# An antibody Fv against plastid-lipid-associated protein 11

The target was probable plastid-lipid-associated protein 11, chloroplastic (PAP11), from Arabidopsis thaliana.

Target sequence: CSIFANPAQRAKRKLLELISEEDRGLRTQKDPKKRDEIVNAIESMTVIGRSSITTDDSLSATWRLLWTTEKEQLFIIEKAGLFGTTAGDVLQVIDVNKRILNNVITFPPDGVFFVRSDIDIASPQRVNFRFNSAVLRGKNWELPLPPFGKGWFENVYMDGEIRVAKDIRGDYLIVDRAPYNWTESFV

Starting antibody, numbered sequentially along each chain: VH: QVQLQESGPGLVKPSQTLSLTCTVSGYTFTSYYIHWVRQAPGQGLEWMGSINPSGGSTSYNQKFKDRLTISKDTSKNQVVLTMTNMDPVDTATYYCARDSGYNLFYYGMDVWGHGTLVTVSS VL: DIVMTQTPLSLPVTPGEPASISCRASQSVSSYLAWYQQKPGQAPRLLIYDASNRATGIPPRFSGSGYGTDFTLTINNIESEDAAYYFCQQYDNWPYTFGEGTKVEIK

Predicted starting complex, target first:
Amino acid sequence: CSIFANPAQRAKRKLLELISEEDRGLRTQKDPKKRDEIVNAIESMTVIGRSSITTDDSLSATWRLLWTTEKEQLFIIEKAGLFGTTAGDVLQVIDVNKRILNNVITFPPDGVFFVRSDIDIASPQRVNFRFNSAVLRGKNWELPLPPFGKGWFENVYMDGEIRVAKDIRGDYLIVDRAPYNWTESFV
Amino acid sequence: QVQLQESGPGLVKPSQTLSLTCTVSGYTFTSYYIHWVRQAPGQGLEWMGSINPSGGSTSYNQKFKDRLTISKDTSKNQVVLTMTNMDPVDTATYYCARDSGYNLFYYGMDVWGHGTLVTVSS
Amino acid sequence: DIVMTQTPLSLPVTPGEPASISCRASQSVSSYLAWYQQKPGQAPRLLIYDASNRATGIPPRFSGSGYGTDFTLTINNIESEDAAYYFCQQYDNWPYTFGEGTKVEIK
């Protein structure tokens, strides 16, 4: 650790190290001790991020999954092999001004599962969302799926690199800013 | 048929540790969150915490953070509540309940156990 | 913690008539609200989730409405079996919290 790193940078570095070998959360599901370490590190980030505004324009980005406890996402990632593919990047695409969020699971070379949502900013750290539609899409075909649901998540920490969130069910999400923009306009 | 059943001691002395077990049947254990809720005699309901049995991730009411542990045993289809340093004010009926969550969405606690009364007394 | 206040705390009813129970949250909970029924000596039973959606197996005489801070459970065409305690529960913010309960009893 650099002698110039402040406590916030040290806490962030520890969190990122703890999740780096966890296969986006699949390995953590089988390791309660490791999960507890990561959750404790998230609580440190929550303290650091308290009182910050994490719902301003800087929330608008293509966010890429680093780690989660959400069993539905992890199930889809784990079972992609049953469909002859591997899950690629898992994304949250947020545009605060247009009030949209798309949750995306990619399946290279051409597959995608995504959920379109409306969002609204409920507080300096909380975003409400409502699912509009869900789609499973391949190269030349598309299957709309019936979505239903709404909820919230709170961004308990956000900076120029990462975002840490907790949602209505008590699940955690850690994402970084992707070096690309994802759009649903293909095919 | 979906069932949840709480089991454990009905009487605990002050300062002792309570251990309660919720045994589930009739559905896939790892598919649904389990909550613990208690109810003091003649009083309302108090949410204590929850566990995602797929990975063992827990959430706790901050009121109990230093005393409460919720854990699971997948091989037995069981969730275990452990609470240290019991006090007479902890006398209550303790319920486990299934979270009906679906598609990142909470539908309430749709199946409850019958509850177990725990009395904390000398 | 979000405080859930129910009124009335006791509600005598006549079979065949409608009844309403109010639940007020100390801050907005959007539509993140559930209603439960609890008969003496029994566990709670889920009636309504998301403020207005009936749970599986719940008769259509139960309905919920509201948004934000003010919510209502309505029981149309009261039956004798509906005598019970009724609780609202918010799930907008941790910890989840319940109302004090309303005792519905047949006069």

Every structure and outcome you will meet here was predicted by computer, not measured.

## Heavy-chain CDR-H2 and CDR-H3

Let's begin with heavy Ser54Asp/Ser57Glu, in CDR-H2. Neither serine had assignable contacts, since the starting antibody could not be placed reliably on the target. The pair left it an equally poor predicted binder. Two extra negative charges brought no defined interface, and the start remained the parent sequence, the best so far and the base for the next design.

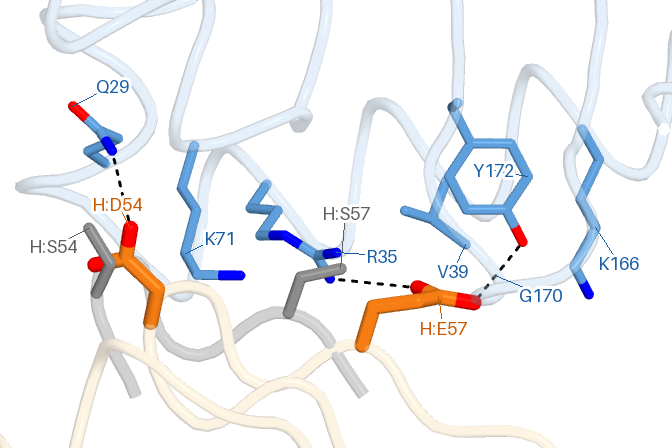
Heavy Ser54Asp/Ser57Glu with target Gln29, Arg35 and Lys71, showing old side chains in gray, new ones in orange and target residues in blue. The close-ups each come from a single predicted structure, whose polar contacts are dashed; the text goes by what most predictions agree on, which may be fewer bonds.

Next came heavy Tyr102Trp/Asn103Asp in CDR-H3, again at residues without established partners. According to the prediction, this variant bound no differently from the parent sequence. A larger ring beside an acid still gave no trustworthy placement.

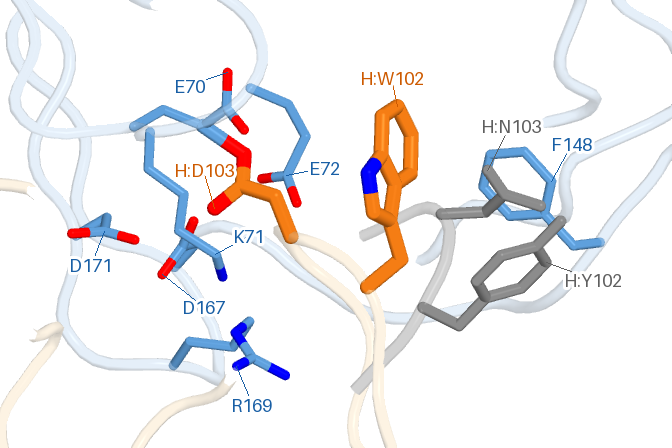
Heavy Tyr102Trp/Asn103Asp with target Glu72, Phe148 and Arg169, the old binder laid onto the new pose.

Heavy Asn103Asp/Phe105Trp put the tryptophan farther along the same unplaced loop. Honestly, in the model this looked like a wash. The complex stayed uncertain, leaving no contacts to interpret.

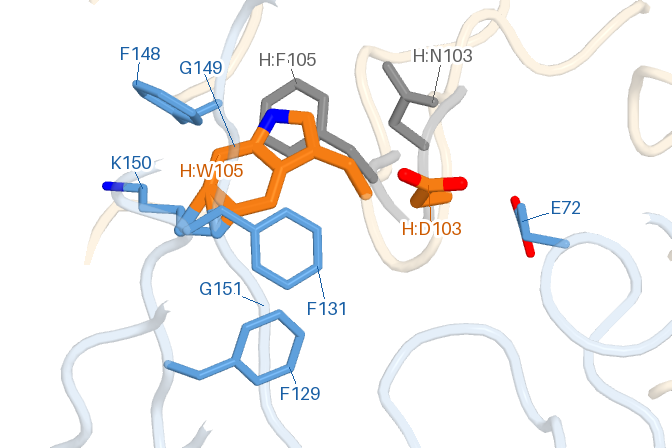
Heavy Asn103Asp/Phe105Trp with target Phe129, Phe131 and Phe148.

Heavy Ser57Tyr/Asn103Asp changed a small polar residue in each loop, neither with a known contact. With these introduced, predicted affinity held steady at its poor level. The antibody again found no convincing position.

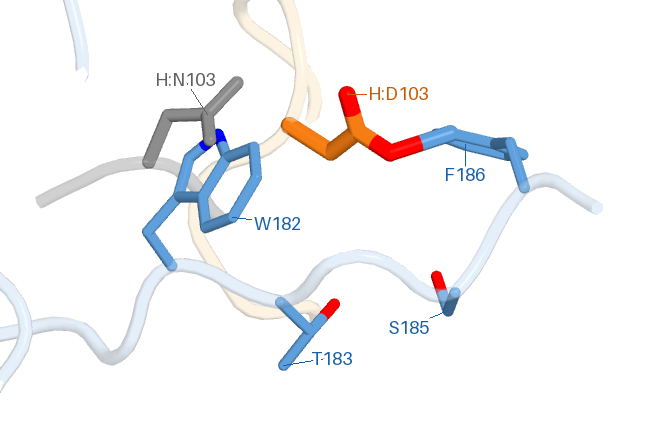
Heavy Asn103Asp with target Trp182, Thr183 and Phe186, the old binder laid onto the new pose.

Now consider heavy Ser57Tyr/Asn103Trp, which made both of those residues aromatic. Binding was expected to increase greatly, and this became the parent sequence. Heavy Tyr57 lay against target Arg35, Val39, Trp67 and Thr69. Heavy Trp103 nestled among target Glu70, Glu72, Gln73, Ile76, Phe113 and Phe148, with backbone hydrogen bonds to Glu72 and Arg169.

Only heavy position 103 separated this design from the previous one. A large ring presumably suited that partly hydrophobic pocket, whereas aspartate would have faced the glutamates at its rim. Whether heavy Tyr57 was also necessary went untested.

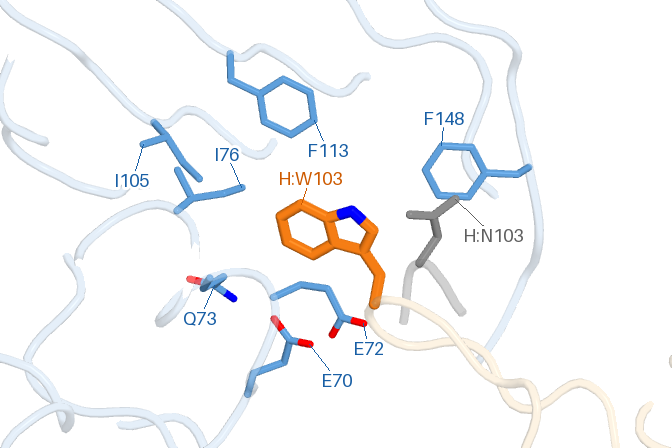
Heavy Asn103Trp with target Glu72, Ile76, Phe113 and Phe148.

## CDR-H3 and the light-chain loops

Heavy Tyr102Ser/Trp103Tyr came with light Ser31Asp. Heavy Tyr102 had rested on target Glu72 and Phe148, heavy Trp103 had filled the pocket, and light Ser31 in CDR-L1 had hydrogen-bonded to target Lys150. The substitutions left an about equally good predicted binder and were not kept. Heavy Ser102 made little contact, and heavy Tyr103 lost target Ile76, Phe113 and Phe148 while reaching Phe131. Light Asp31 formed a salt bridge with target Lys150, so gains and losses may have cancelled.

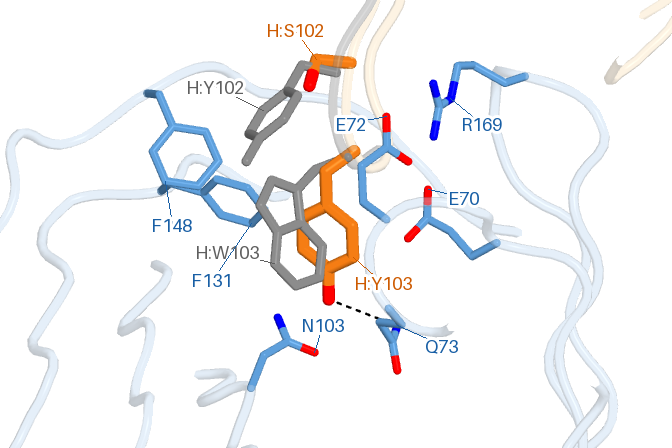
Heavy Tyr102Ser/Trp103Tyr with target Glu72, Gln73, Phe131 and Phe148.

What about light Ser31Gln alone, replacing that same hydrogen-bonding serine? According to the prediction, it bound slightly worse than the parent sequence. Glutamine only grazed target Lys150, suggesting that the longer neutral side chain was poorly placed to keep the bond.

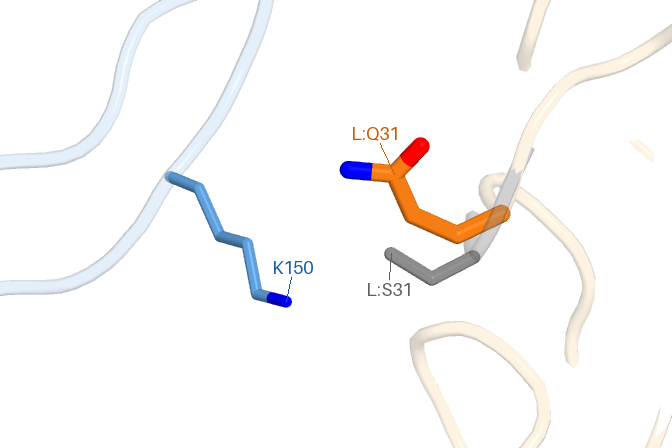
Light Ser31Gln with target Lys150.

Heavy Trp103Tyr, in the pocket, was then paired with light Asp92Asn in CDR-L3, where the aspartate had made a salt bridge to target Arg126. Frankly, the modelled mutant looked like a step backward. Light Asn92 hydrogen-bonded to the arginine but lost the charge pairing and a backbone bond to target Trp152. Heavy Tyr103 bonded to the target's Asn103 but gave up Ile76, Phe113 and Phe148. Either substitution could have been responsible.

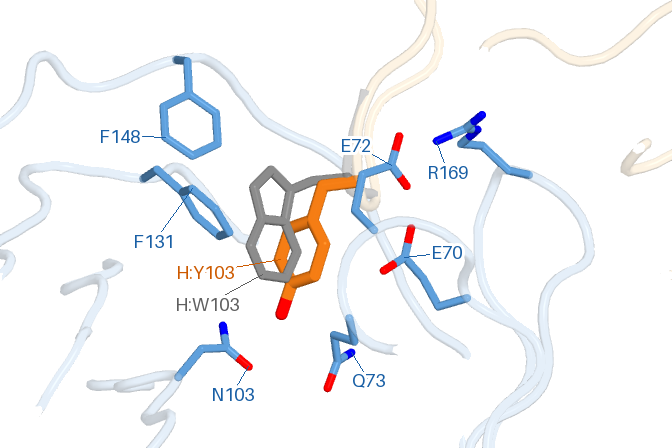
Heavy Trp103Tyr with target Gln73, Asn103 and Phe131.

Light Tyr32Trp enlarged a CDR-L1 ring that had touched target Gly151, Trp152 and Ile168 and hydrogen-bonded to Asn128 and the Gly151 backbone. With it introduced, computed affinity held roughly steady, and the parent sequence stood. Tryptophan spread onto target Asn128 and Lys150 but made neither hydrogen bond, apparently an even trade.

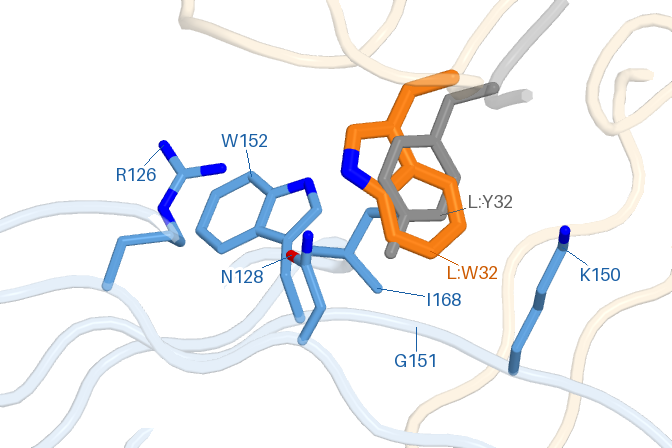
Light Tyr32Trp with target Asn128, Lys150, Trp152 and Ile168.

The next design joined heavy Tyr102Ser/Leu104Phe to light Ser30Asp. The tyrosine had touched target Glu72 and Phe148, the leucine Phe129 and Asp167, and the serine nothing consistently. Binding was expected to increase over the parent sequence, and all three were carried forward. Heavy Ser102 hydrogen-bonded to target Glu72, and heavy Phe104 met target Glu70 and Phe129. Light Asp30 gained a hydrogen bond to target Asn128 and a salt bridge to Lys150. Putting an idle position to work plausibly helped, though its share was not isolated.

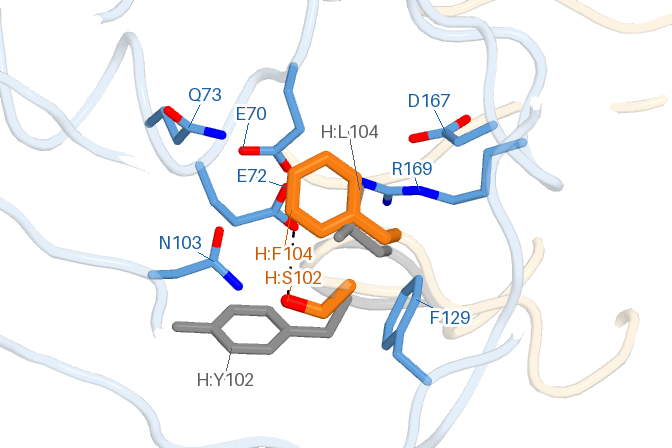
Heavy Tyr102Ser/Leu104Phe with target Glu70, Glu72 and Phe129.

## The heavy-chain face and its light-chain neighbors

Now take heavy Ser54Asn/Gly56Met/Tyr57Trp/Phe105Gln/Tyr106Trp. In CDR-H2, Ser54 had bonded to target Gln29, the glycine's backbone to Arg35, and the tyrosine had covered the patch around target Trp67. In CDR-H3, Phe105 had lain across target Phe131, Phe148, Gly149 and Lys150, while heavy Tyr106 skimmed target Ile168 and Arg169.

This set left a far weaker predicted binder, with no reliable placement at all. Crowding in CDR-H2 or removing the ring at heavy 105 could explain it, but five simultaneous substitutions could not be disentangled.

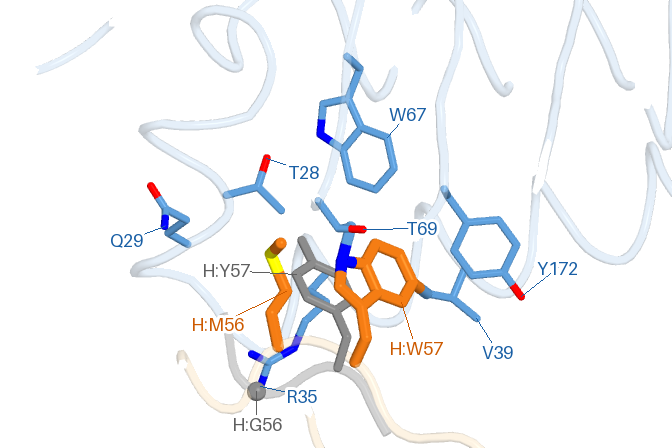
Heavy Gly56Met/Tyr57Trp with target Arg35, Val39 and Trp67.

Heavy Ser31Asp/Trp103Tyr/Phe104Leu came with light Ser31Asp/Asp92Asn. Heavy Ser31, in CDR-H1, had bonded through its backbone to target Lys71, the tryptophan had occupied the pocket, and the phenylalanine had touched target Glu70 and Phe129. The light residues had engaged target Lys150 and Arg126, respectively.

According to the prediction, this variant bound slightly better, and it became the parent sequence. Heavy Asp31 kept the backbone bond, heavy Tyr103 hydrogen-bonded to target Asn103, and heavy Leu104 returned to target Phe129 and Asp167. Light Asp31 took over the target Lys150 salt bridge from light Asp30, while light Asn92 held target Arg126 by hydrogen bonds alone. Notice that heavy Trp103Tyr with light Asp92Asn had earlier been unfavorable. The surrounding substitutions seemingly offset that cost.

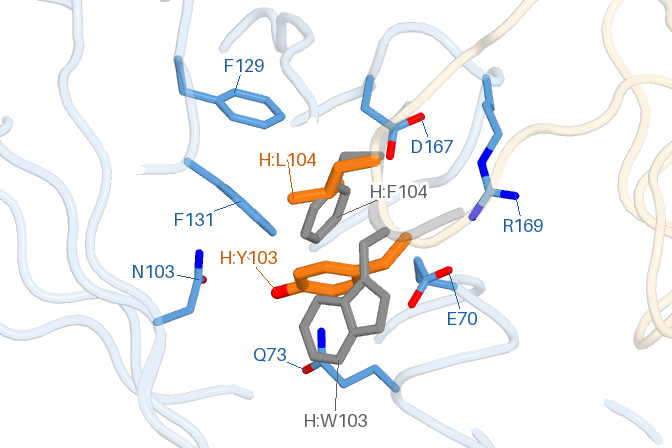
Heavy Trp103Tyr/Phe104Leu with target Asn103, Phe129, Phe131 and Asp167.

Light Asn93Glu altered a CDR-L3 residue that had only brushed target Arg126. Honestly, the prediction looked like a wash, and the substitution was dropped. Glutamate stayed at the fringe of target Arg126 and Trp152, probably too loosely engaged for its charge to matter.

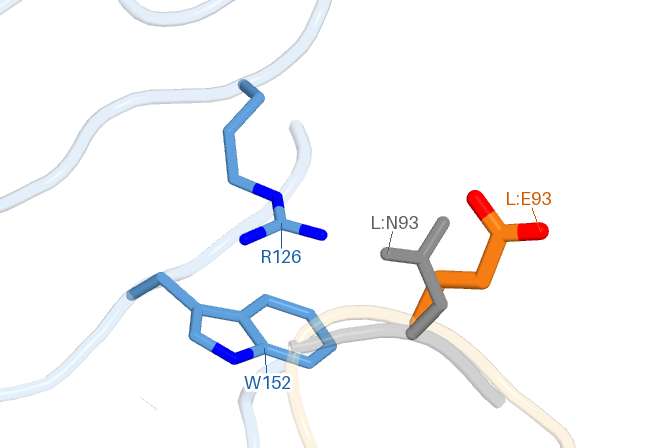
Light Asn93Glu with target Arg126 and Trp152.

Then came heavy Asp31Ser/Ser59Asn/Ser102Asp. The aspartate had made the backbone bond to target Lys71. Heavy Ser59 had lightly touched target Lys166, Arg169 and Gly170, and heavy Ser102 had just reached target Glu72 and Arg169. With these introduced, modelled affinity stayed about level, so the parent sequence remained. Heavy Asn59 gained a hydrogen bond to target Lys166, but heavy Asp102 sat near the like-charged target Glu72, and heavy Tyr103 lost its hold on that glutamate. The effects perhaps balanced.

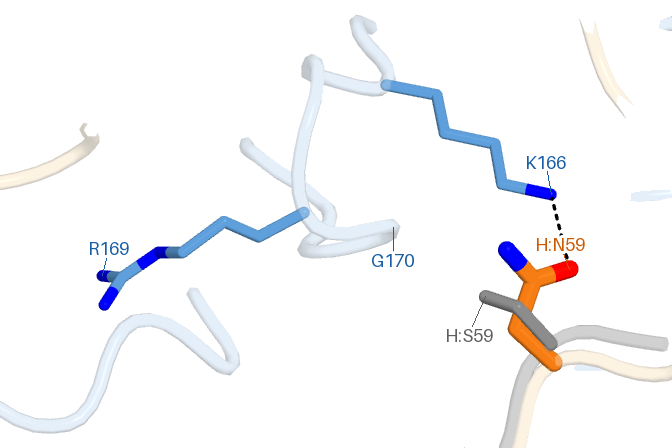
Heavy Ser59Asn with target Lys166, Arg169 and Gly170.

## Around the aromatic residues of CDR-L1 and CDR-H3

Heavy Ser102Asp was also tried with light Tyr32Trp. The serine had been marginal, while the tyrosine had lain along target Lys150, Gly151, Trp152 and Ile168, hydrogen-bonding to Asn128 and the Gly151 backbone. Binding was expected to increase slightly, and both entered the parent sequence. Light Trp32 kept the packing without the hydrogen bonds, and heavy Asp102 hardly met the target. Nearby, heavy Tyr103 reached target Phe148, and heavy Leu104 exchanged target Asp167 for Glu70. CDR-H3 may have settled better, but the contacts offered no clear explanation.

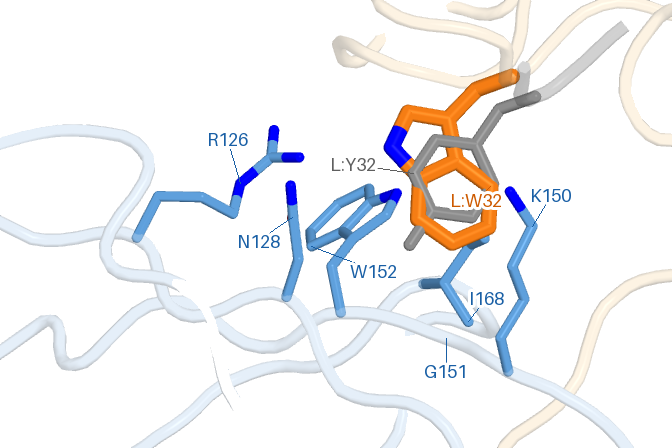
Light Tyr32Trp with target Lys150, Gly151, Trp152 and Ile168.

Heavy Phe105Arg replaced a ring lying among target Phe129, Phe131, Phe148, Gly149 and Lys150. It left the antibody a weaker predicted binder. Arginine hydrogen-bonded to the backbone of target Phe148 but lost Phe129 and Lys150. A positive charge probably suited this aromatic patch, next to a lysine, less well than phenylalanine did.

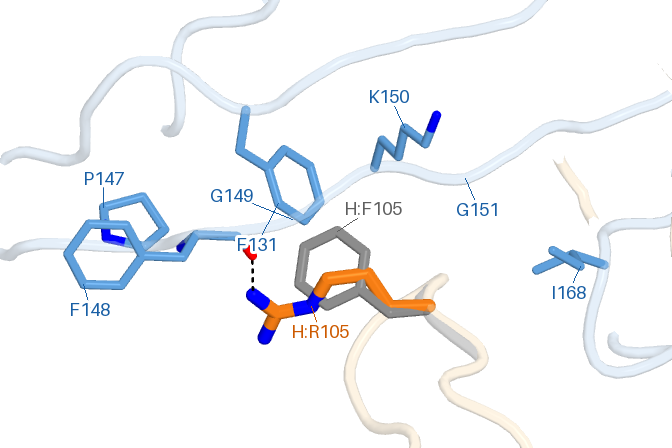
Heavy Phe105Arg with target Phe131, Phe148 and Lys150.

Heavy Asp31Ser/Tyr103Trp was combined with light Trp32Tyr. The aspartate's backbone had bonded to target Lys71, the tyrosine had touched Glu72, Phe131 and Phe148, and the light tryptophan had covered the patch around target Trp152. According to the prediction, this variant bound worse than the parent sequence. Heavy Ser31 kept the backbone bond, heavy Trp103 traded target Phe131 for Ile76, and light Tyr32 regained a bond to target Gly151 but lost Lys150. The lost packing may have mattered, though no single substitution could be blamed.

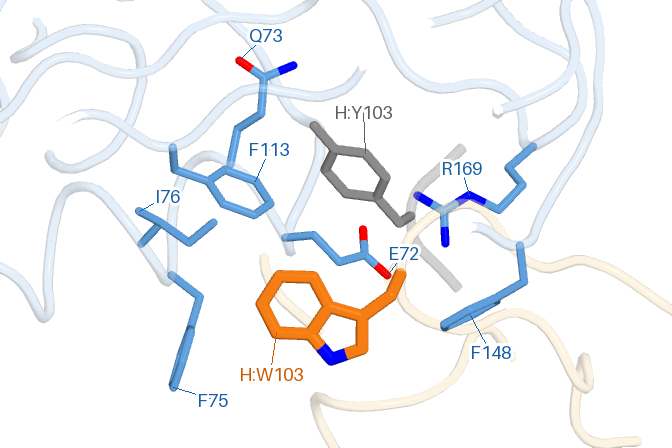
Heavy Tyr103Trp with target Glu72, Ile76 and Phe148.

## The whole interface

The best design overall, predicted to bind far better than the start, carried heavy Ser31Asp/Ser57Tyr/Tyr102Asp/Asn103Tyr and light Ser30Asp/Ser31Asp/Tyr32Trp/Asp92Asn.

Final sequence: VH: QVQLQESGPGLVKPSQTLSLTCTVSGYTFTDYYIHWVRQAPGQGLEWMGSINPSGGYTSYNQKFKDRLTISKDTSKNQVVLTMTNMDPVDTATYYCARDSGDYLFYYGMDVWGHGTLVTVSS VL: DIVMTQTPLSLPVTPGEPASISCRASQSVDDWLAWYQQKPGQAPRLLIYDASNRATGIPPRFSGSGYGTDFTLTINNIESEDAAYYFCQQYNNWPYTFGEGTKVEIK

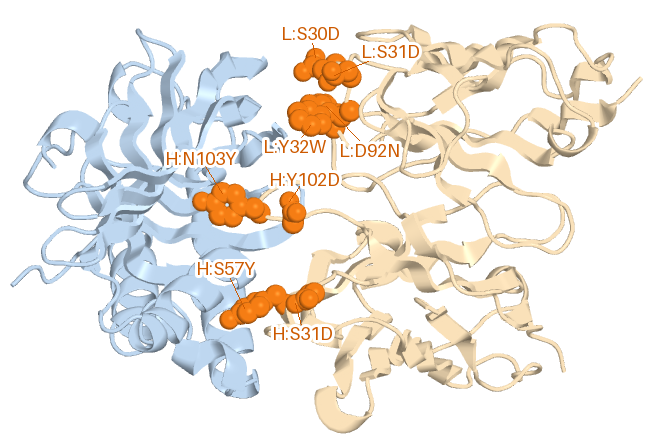
The final complex, with the target pale blue, the binder pale orange and side chains that differ from the start as orange spheres.

So what did this target want? Above all, the predictions favored a hydrophobic CDR-H3 against target Phe129, Phe131 and Phe148: tyrosine or tryptophan at heavy 103, depending on context, leucine or phenylalanine at 104, and phenylalanine at 105. In CDR-H2, the favored designs laid Tyr57 against target Val39 and Trp67, and kept heavy Ser54, Gly55 and Gly56 for hydrogen bonds to target Gln29 and Arg35. Heavy Tyr33 and Asn52, never varied, held target Asp171.

On the light chain, the predictions favored designs with aspartates at 30 and 31, facing target Asn128 and Lys150, and an aromatic ring at light 32. That ring joined light Tyr91 and Trp94 around target Trp152 and Ile168, while a polar residue at light 92 engaged target Arg126.

They argued against aspartate at heavy 103, arginine at heavy 105 and, mildly, glutamine at light 31, and against enlarging CDR-H2 residues while removing the heavy Phe105 ring. Because every gain came from combined substitutions, these preferences were best supported as a set.